Client: My target is an acyl carrier protein from Bacillaceae, and my binder is a nanobody. What is the site like?

Target: MSDEFILEKIRSIITSYTPLKPEDINLESHLTDELELDSADLLELVMTAEEQFNINIDDSIFEEVKTIQHIVNTIKESKIVN

Starting nanobody: QVQLVESGGGVVQPGRSLRLSCAASGFTFSVLLMGWYRQAPGKQRELVARIRVSDGRTNYADSVKGRFTISRDNSKNTMYLQMNSLKPEDTAVYYCAAFEPIAGLGFKSYWGQGTQVTVSS

Co-folded model of the target and the binder:
């Protein structure tokens, strides 16, 4: 999966439950300072992404994450669930 | 601050069932997510199932969908994993986990000691 494909999926998820627009969400966007997302927003994103990508997202996503690029990288590192 | 204790593991034949329990204690008020993870010898720990505390929304690993069910009772202090149609591939140490939001963004994780599940003929 490419970064652009994953980014488009992330945009779709975030915009479904926040007032953000797709153009607000870029790879370098900071989750708190720029996008104003909190931990509950992160949890929604992770659970929905696991379903849509059919993957197990690595536990590290729940402990430290700062930017959209970090989320994309974690999704790319995650394995398709058998 | 949060303590988790698993129970219910054991040795069973393929096709049988087990029910794991995870008792949570301490300052559990702010826990947003709980889950079951497993680790087989020589393998990385992997997700089995998660449950969002607020509404009970669940995620399952594909390998357990249709066979395992995660749940919590109404008291909010105990989580369960009902494991049906067990396979040798399910053999692992099973851990319960709880995730508490931290200041800023992200979660602090709490882990139990694990309970062994062995599926063999």
């Amino acid at each position: 999966m490419s970064d652009e494909f994953i980014l488009e999926k992330i945009r779709s998820i975030i915009t479904s439950y926040t007032p953000l627009k797709p153009e607000d969400i870029n790879l370098e966007s900071h989750l708190t300072d720029e996008l104003e997302l909190d931990s509950a927003d992160l949890l929604e994103l992770v659970m929905t992404a696991e379903e849509q990508f059919n993957i197990n997202i690595d536990d590290s996503i729940f402990e430290e994450v700062k930017t959209i690029q970090h989320i994309v990288n974690t999704i790319k590192e995650s394995k398709i669930v058998n | 601050q949060v303590q988790l204790v698993e129970s219910g593991g054991g040795v069973v034949q393929p096709g049988r069932s087990l029910r794991l329990s995870c008792a949570a204690s301490g300052f559990t008020f702010s826990v947003l997510l709980m889950g079951w993870y497993r680790q087989a010898p020589g393998k990385q720990r992997e997700l089995v199932a998660r449950i969002r505390v607020s509404d009970g929304r669940t995620n399952y690993a594909d390998s357990v969908k249709g066979r395992f069910t995660i749940s919590r009772d109404n008291s909010k202090n105990t989580m369960y994993l009902q494991m049906n149609s067990l396979k040798p591939e399910d053999t692992a140490v099973y851990y319960c986990a709880a995730f508490e939001p931290i200041a800023g963004l992200g979660f602090k994780s709490y882990w139990g000691q694990g309970t062994q599940v062995t599926v063999s003929s």

Consultant: It is mostly helical, with hydrophobic Leu42, Leu43, Met47 and Phe62 among acidic residues such as Glu44, Glu50, Glu51 and Asp59. Numbering is sequential along each chain, with no antibody scheme. All structures and binding changes here are computed, and none is confirmed by measurement.

Client: What happens if the nanobody takes arginine 50 to valine and arginine 57 to asparagine?

Consultant: Both sit in CDR2. Arg50 forms salt bridges with target Glu50 and Asp59, and Arg57 with Glu44 and Glu51. The variant comes out far behind the start in the prediction. No reliable binding arrangement emerges, possibly because two charges complementing this acidic surface disappear.

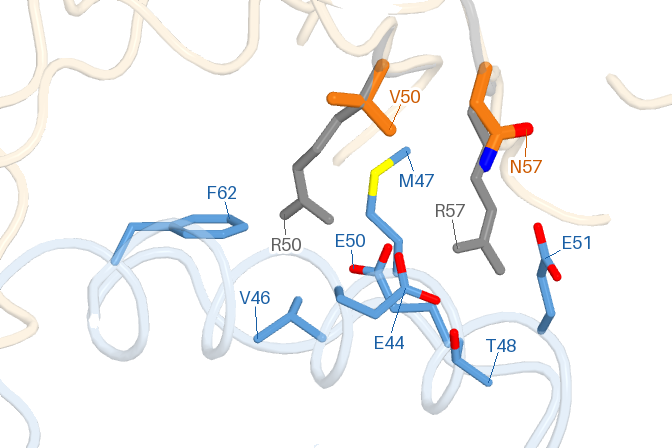
Arginine 50 to valine and arginine 57 to asparagine, overlaid on the earlier pose, with old side chains gray, new ones orange, and target residues including Glu44, Glu50 and Glu51 blue. Only one of the repeated predictions is pictured each time, with dashes for its possible hydrogen bonds; the text counts only contacts that most of the models share.

Client: And arginine 50 to leucine alone?

Consultant: Besides its salt bridges, Arg50 touches target Phe62 and hydrogen-bonds to the Ile57 backbone. The edit is predicted to be severely damaging. The complex cannot be placed confidently, suggesting that hydrophobic bulk cannot replace those polar links.

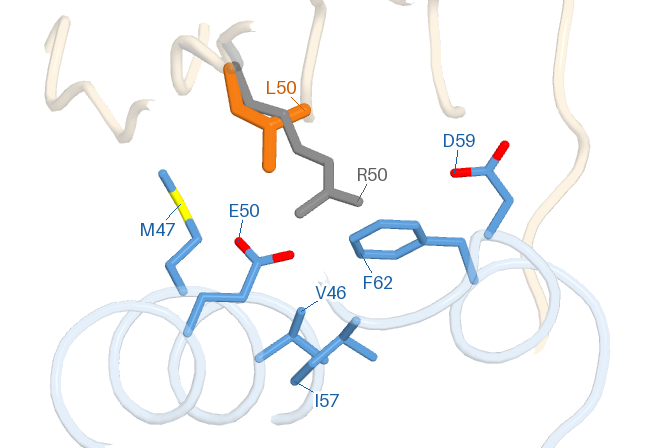
Arginine 50 to leucine, overlaid on the earlier pose near target Glu50, Ile57 and Asp59.

Client: What about leucine 32 to glutamine?

Consultant: This CDR1 leucine only grazes target Ala40 and Leu43. The variant scores above the start and becomes the current lead. Glutamine brushes those residues and Ser39, while binder Asn59 gains contact with target Glu50, and binder Phe107 with Leu43. A polar side chain may suit this peripheral spot.

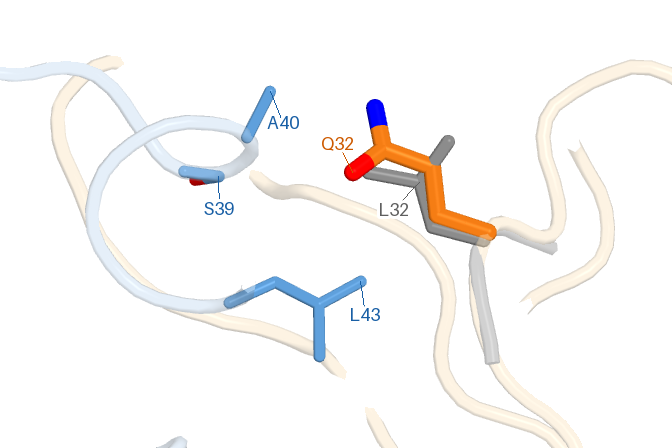
Leucine 32 to glutamine, beside target Ser39, Ala40 and Leu43.

Client: How does leucine 105 to valine fare?

Consultant: In CDR3, Leu105 rests against target Leu31, Thr32, Asp38 and Leu42. The edit is predicted to be advantageous and is kept. Valine retains all but Thr32 and adds a backbone hydrogen bond with target Val65. Binder Ile102 and Gly104 also gain contacts, though Ser109 loses its bond to target Glu63. The shorter side chain may let the loop settle closer.

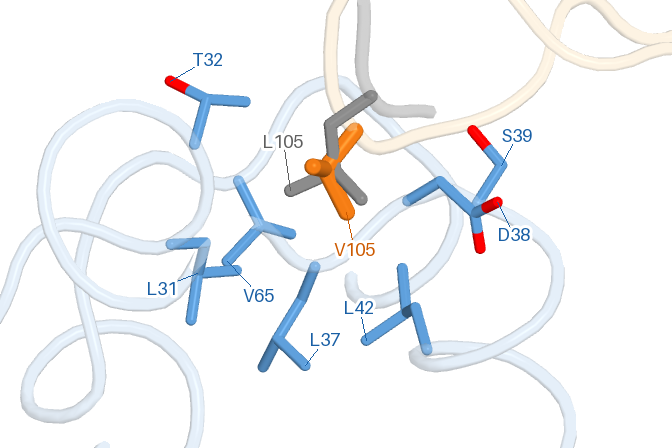
Leucine 105 to valine, among target Leu31, Leu42 and Val65.

Client: Suppose we combine glycine 106 to leucine with serine 109 to glycine?

Consultant: In CDR3, the Gly106 backbone bonds to target Ser39, while Ser109 has no stable partner. This variant is a better predicted binder, so both edits join the current lead. Leu106 lies against target Glu63, Glu64 and Val65, and the Gly109 backbone bonds to Glu63. Added packing and backbone freedom may both help, but their shares cannot be separated.

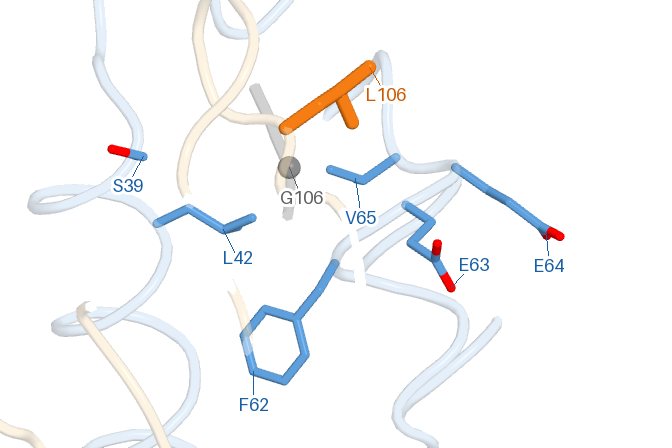
Glycine 106 to leucine, near target Glu63, Glu64 and Val65.

Client: What of arginine 50 to leucine with leucine 106 to arginine?

Consultant: Arg50 now contacts target Met47, Glu50, Ile57 and Phe62, while Leu106 covers Glu63 through Val65. The pair scores far below the current lead, with no dependable pose. The position 50 edit is very damaging alone, so this says little about Arg106.

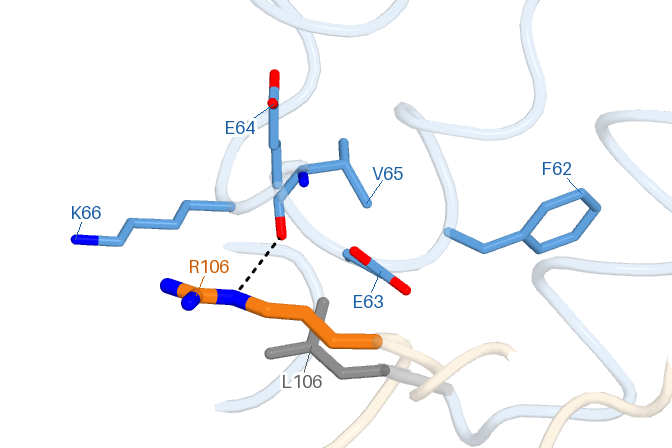
Leucine 106 to arginine, near target Glu63, Glu64 and Lys66.

Client: And leucine 33 to valine with proline 101 to isoleucine?

Consultant: Leu33 in CDR1 meets target Leu43 and Phe62, and Pro101 in CDR3 meets Ser39. Together the edits are predicted to be highly damaging. The nanobody's placement becomes uncertain; shorter hydrophobic reach or lost loop rigidity could be responsible.

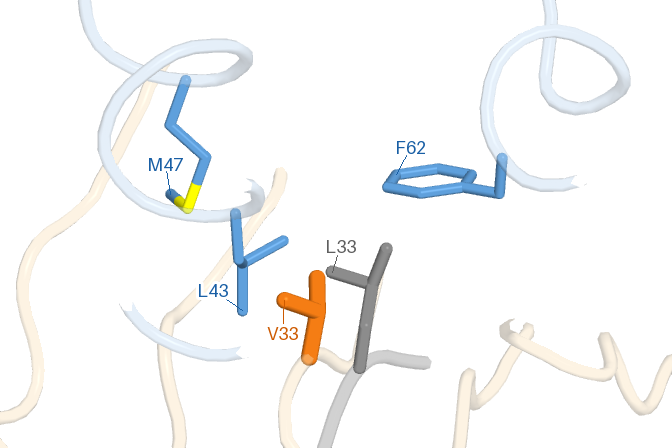
Leucine 33 to valine, facing target Leu43, Met47 and Phe62.

Client: How about leucine 33 to isoleucine plus leucine 106 to isoleucine?

Consultant: The first leucine touches target Leu43 and Phe62, the second Glu63 through Val65. The prediction puts this variant far behind. Both isoleucines keep those partners, so their own contacts don't explain it. Branching near the backbone might shift neighbours, as binder Phe99 loses target Asp59 and binder Pro101 loses Ser39.

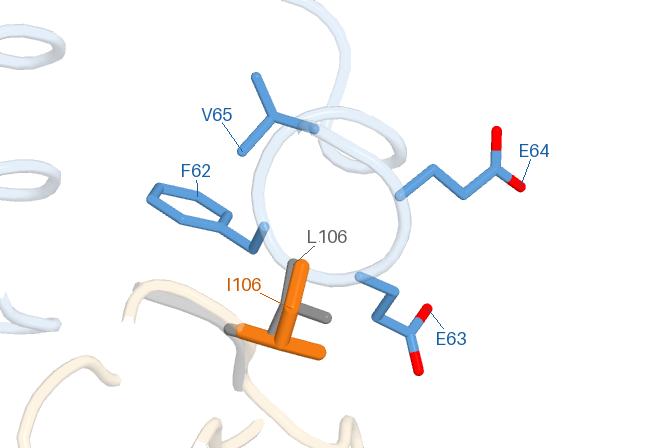
Leucine 106 to isoleucine, alongside target Phe62 through Val65.

Client: What does leucine 106 to valine do alone?

Consultant: Leu106 spans target Glu63, Glu64 and Val65. Valine gives a poorer predicted binder. It touches only Glu63, probably because it is too short to cover the stretch.

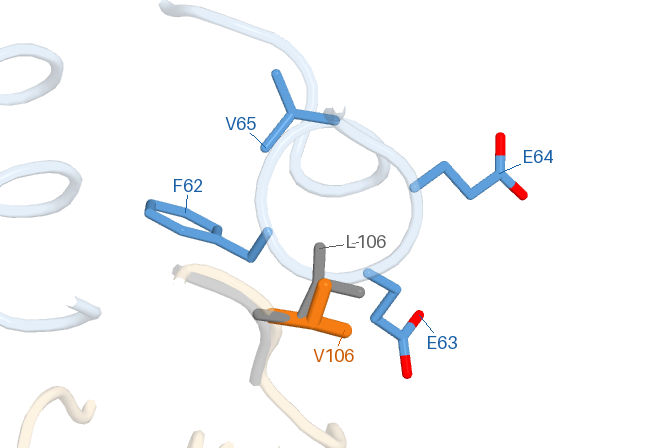
Leucine 106 to valine, alongside target Phe62 through Val65.

Client: And leucine 33 to phenylalanine with glycine 104 to tryptophan?

Consultant: Leu33 sits against target Leu43 and Phe62, while Gly104 in CDR3 shares a backbone hydrogen bond with Ser39. The variant scores far below the current lead. Those contacts persist and tryptophan reaches target Thr32, but binder Arg50 and Asn59 lose hydrogen bonds. Extra bulk at either position may displace CDR2.

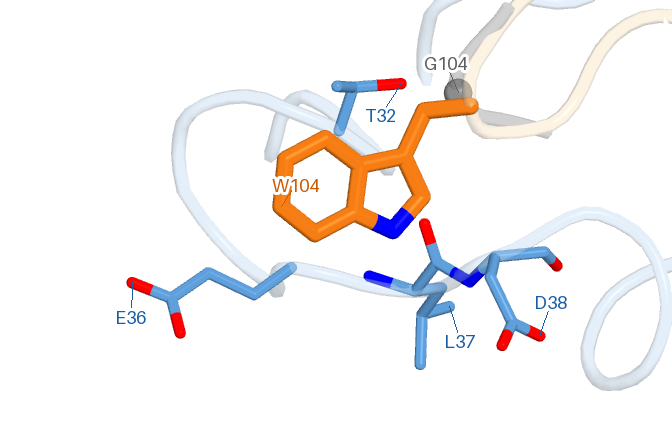
Glycine 104 to tryptophan, near target Thr32, Leu37 and Asp38.

Client: What about lysine 108 to arginine?

Consultant: This CDR3 lysine only skims target Glu63. The edit is predicted to be tolerated, with no clear gain, and is not kept. Arginine stays just as peripheral, which probably explains the tie.

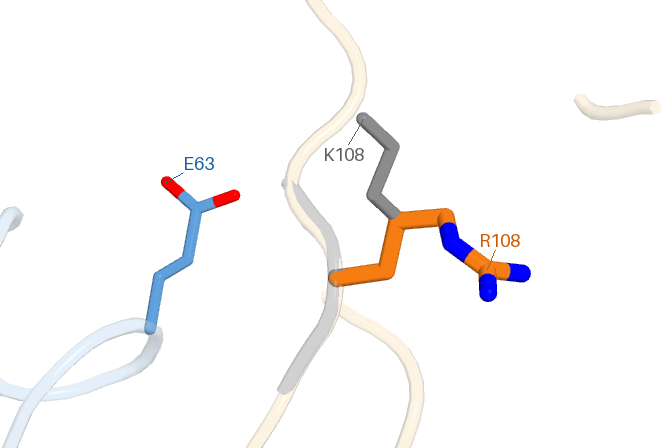
Lysine 108 to arginine, near target Glu63.

Client: And glutamine 32 to glutamate?

Consultant: In the current lead, Gln32 hydrogen-bonds to target Ser39. The variant scores about level, so glutamine stays. Glutamate loses the bond and merely brushes target Leu43, suggesting that the bond contributes little.

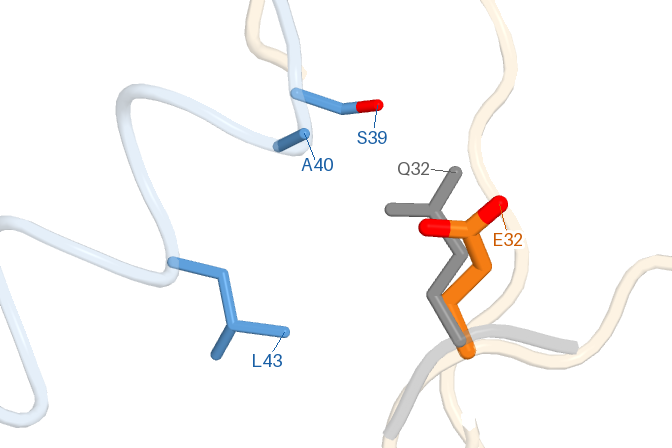
Glutamine 32 to glutamate, beside target Ser39, Ala40 and Leu43.

Client: How does arginine 50 to tyrosine fare?

Consultant: Arg50 pairs with target Glu50, bonds to the Ile57 backbone and leans on Met47 and Phe62. Tyrosine makes a much poorer predicted binder. No convincing pose results; like leucine and valine, it lacks the positive charge this spot seems to need.

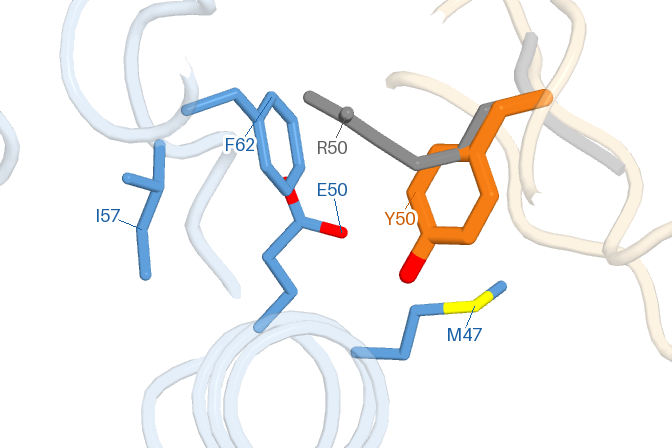
Arginine 50 to tyrosine, overlaid on the earlier pose near target Met47, Glu50, Ile57 and Phe62.

Client: What happens with leucine 106 to proline?

Consultant: Leu106 lies along target Glu63 through Val65. Proline is predicted to be strongly damaging. It keeps only Glu63, and hydrogen bonds rearrange elsewhere. Valine loses the same packing at less cost, so proline's constrained backbone may add a penalty.

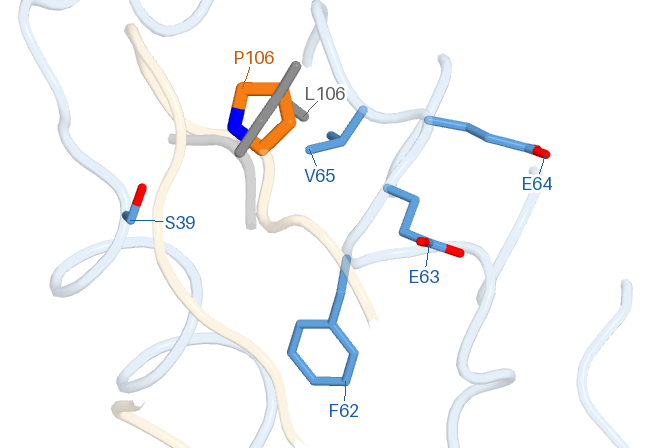
Leucine 106 to proline, near target Ser39 and Phe62 through Val65.

Client: And leucine 33 to arginine with arginine 57 to asparagine?

Consultant: Leu33 contacts target Leu43 and Phe62, while Arg57 engages Glu44, Met47, Thr48 and Glu51. This pair comes out far behind in the prediction, without a trustworthy pose. Putting charge into a hydrophobic patch and removing salt bridges are both plausible causes.

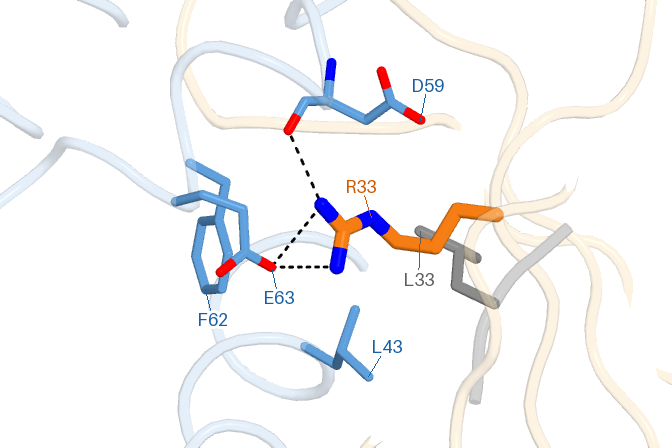
Leucine 33 to arginine, near target Leu43, Asp59 and Phe62.

Client: What about arginine 57 to phenylalanine with valine 105 to threonine?

Consultant: Arg57 bridges target Glu44 and Glu51. Val105 now nestles among target Leu31, Leu37, Asp38 and Leu42, its backbone bonded to Thr32. The variant scores far below the current lead. Phe57 retains only target Met47, while Thr105 keeps the packing but loses the bond. Lost salt bridges may matter, as may a hydroxyl among leucines.

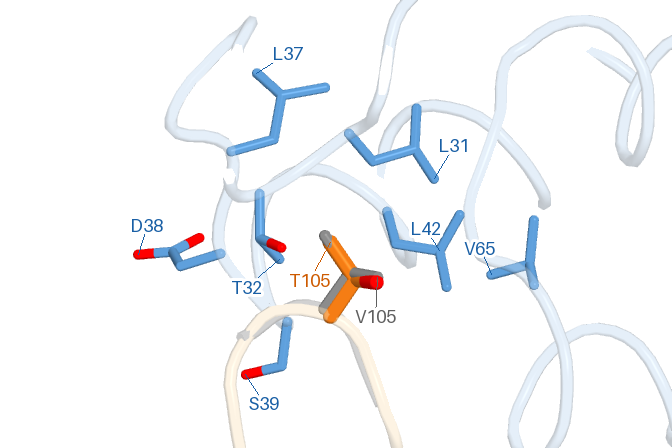
Valine 105 to threonine, among target Leu31, Thr32, Leu37 and Leu42.

Client: Suppose we pair arginine 57 to lysine with phenylalanine 99 to arginine?

Consultant: Arg57 reaches target Glu44, Met47, Thr48 and Glu51, and Phe99 in CDR3 touches Asp59 and Phe62. The combination is predicted to be very damaging. Lysine loses Glu44 and Thr48, although Arg99 gains salt bridges with target Asp59 and Glu63. New charge pairs apparently cannot offset losing arginine's broad bonding group, the aromatic ring, or both.

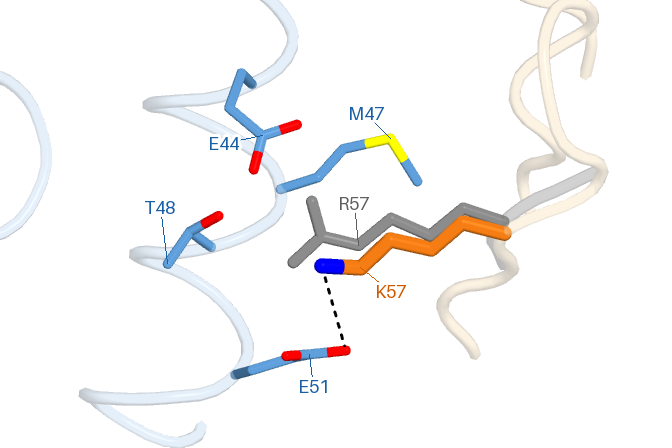
Arginine 57 to lysine, facing target Glu44, Met47, Thr48 and Glu51.

Client: And phenylalanine 29 to serine?

Consultant: This CDR1 residue has no lasting contact with the target. The edit is predicted to be neutral and is not carried forward. Serine makes none either, so the position probably lies outside the interface.

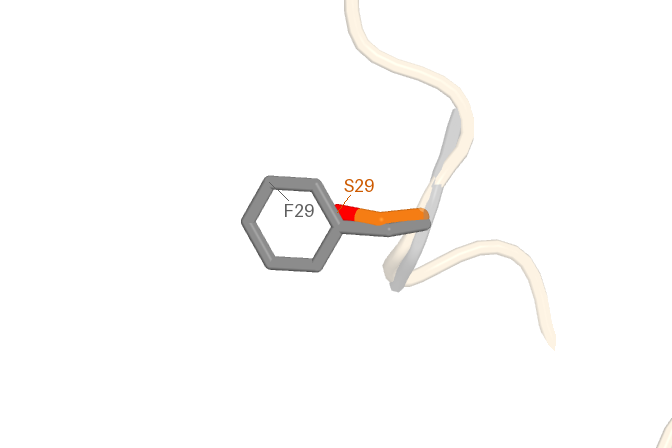
Phenylalanine 29 to serine, with no target residue close enough to draw.

Client: What does leucine 33 to tyrosine do?

Consultant: Leu33 rests on target Leu43 and Phe62. Tyrosine comes out far behind in the prediction. No reliable pose emerges, and the likely reason is that a large ring with a hydroxyl fits this hydrophobic patch poorly.

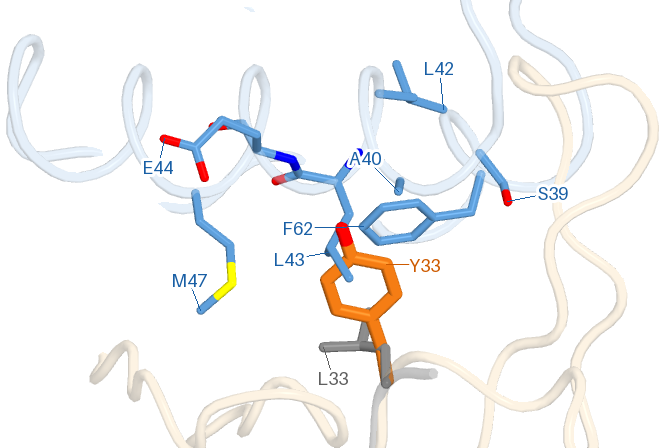
Leucine 33 to tyrosine, overlaid on the earlier pose near target Leu43, Met47 and Phe62.

Client: Which design is best overall?

Consultant: The current lead, a far better predicted binder than the start, with a confidently modelled interface. It carries leucine 32 to glutamine, leucine 105 to valine, glycine 106 to leucine and serine 109 to glycine.

Final nanobody: QVQLVESGGGVVQPGRSLRLSCAASGFTFSVQLMGWYRQAPGKQRELVARIRVSDGRTNYADSVKGRFTISRDNSKNTMYLQMNSLKPEDTAVYYCAAFEPIAGVLFKGYWGQGTQVTVSS

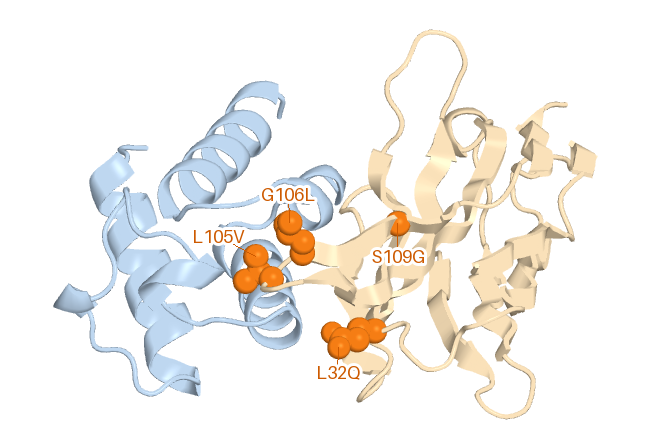
The whole final complex, with the target pale blue, the binder pale orange and side chains that differ from the start as orange spheres.

Client: So what does this target want from a binder?

Consultant: The predictions favor arginines facing its acidic residues and closely fitted hydrophobic side chains between them. In CDR2, Arg50 pairs with target Glu50, and Arg57 with Glu44 and Glu51. The evidence is firmer for Arg50, since position 57 changes only alongside other edits. In CDR1, they favor Leu33 against target Leu43 and Phe62, and a polar residue at position 32.

In CDR3, they favor compact Val105 among the target's leucines, and Leu106 along Glu63 through Val65, accompanied by binder Gly109. Binder Phe99 and Phe107 also meet target Phe62, though neither is tested alone. Binder positions 29 and 108 appear more forgiving.

The predictions argue against removing the charge at binder position 50, or putting valine or proline at 106. Every variant replacing Leu33 or Arg57 also falls far behind, even with similar chemistry, so shape and reach appear to matter along with charge.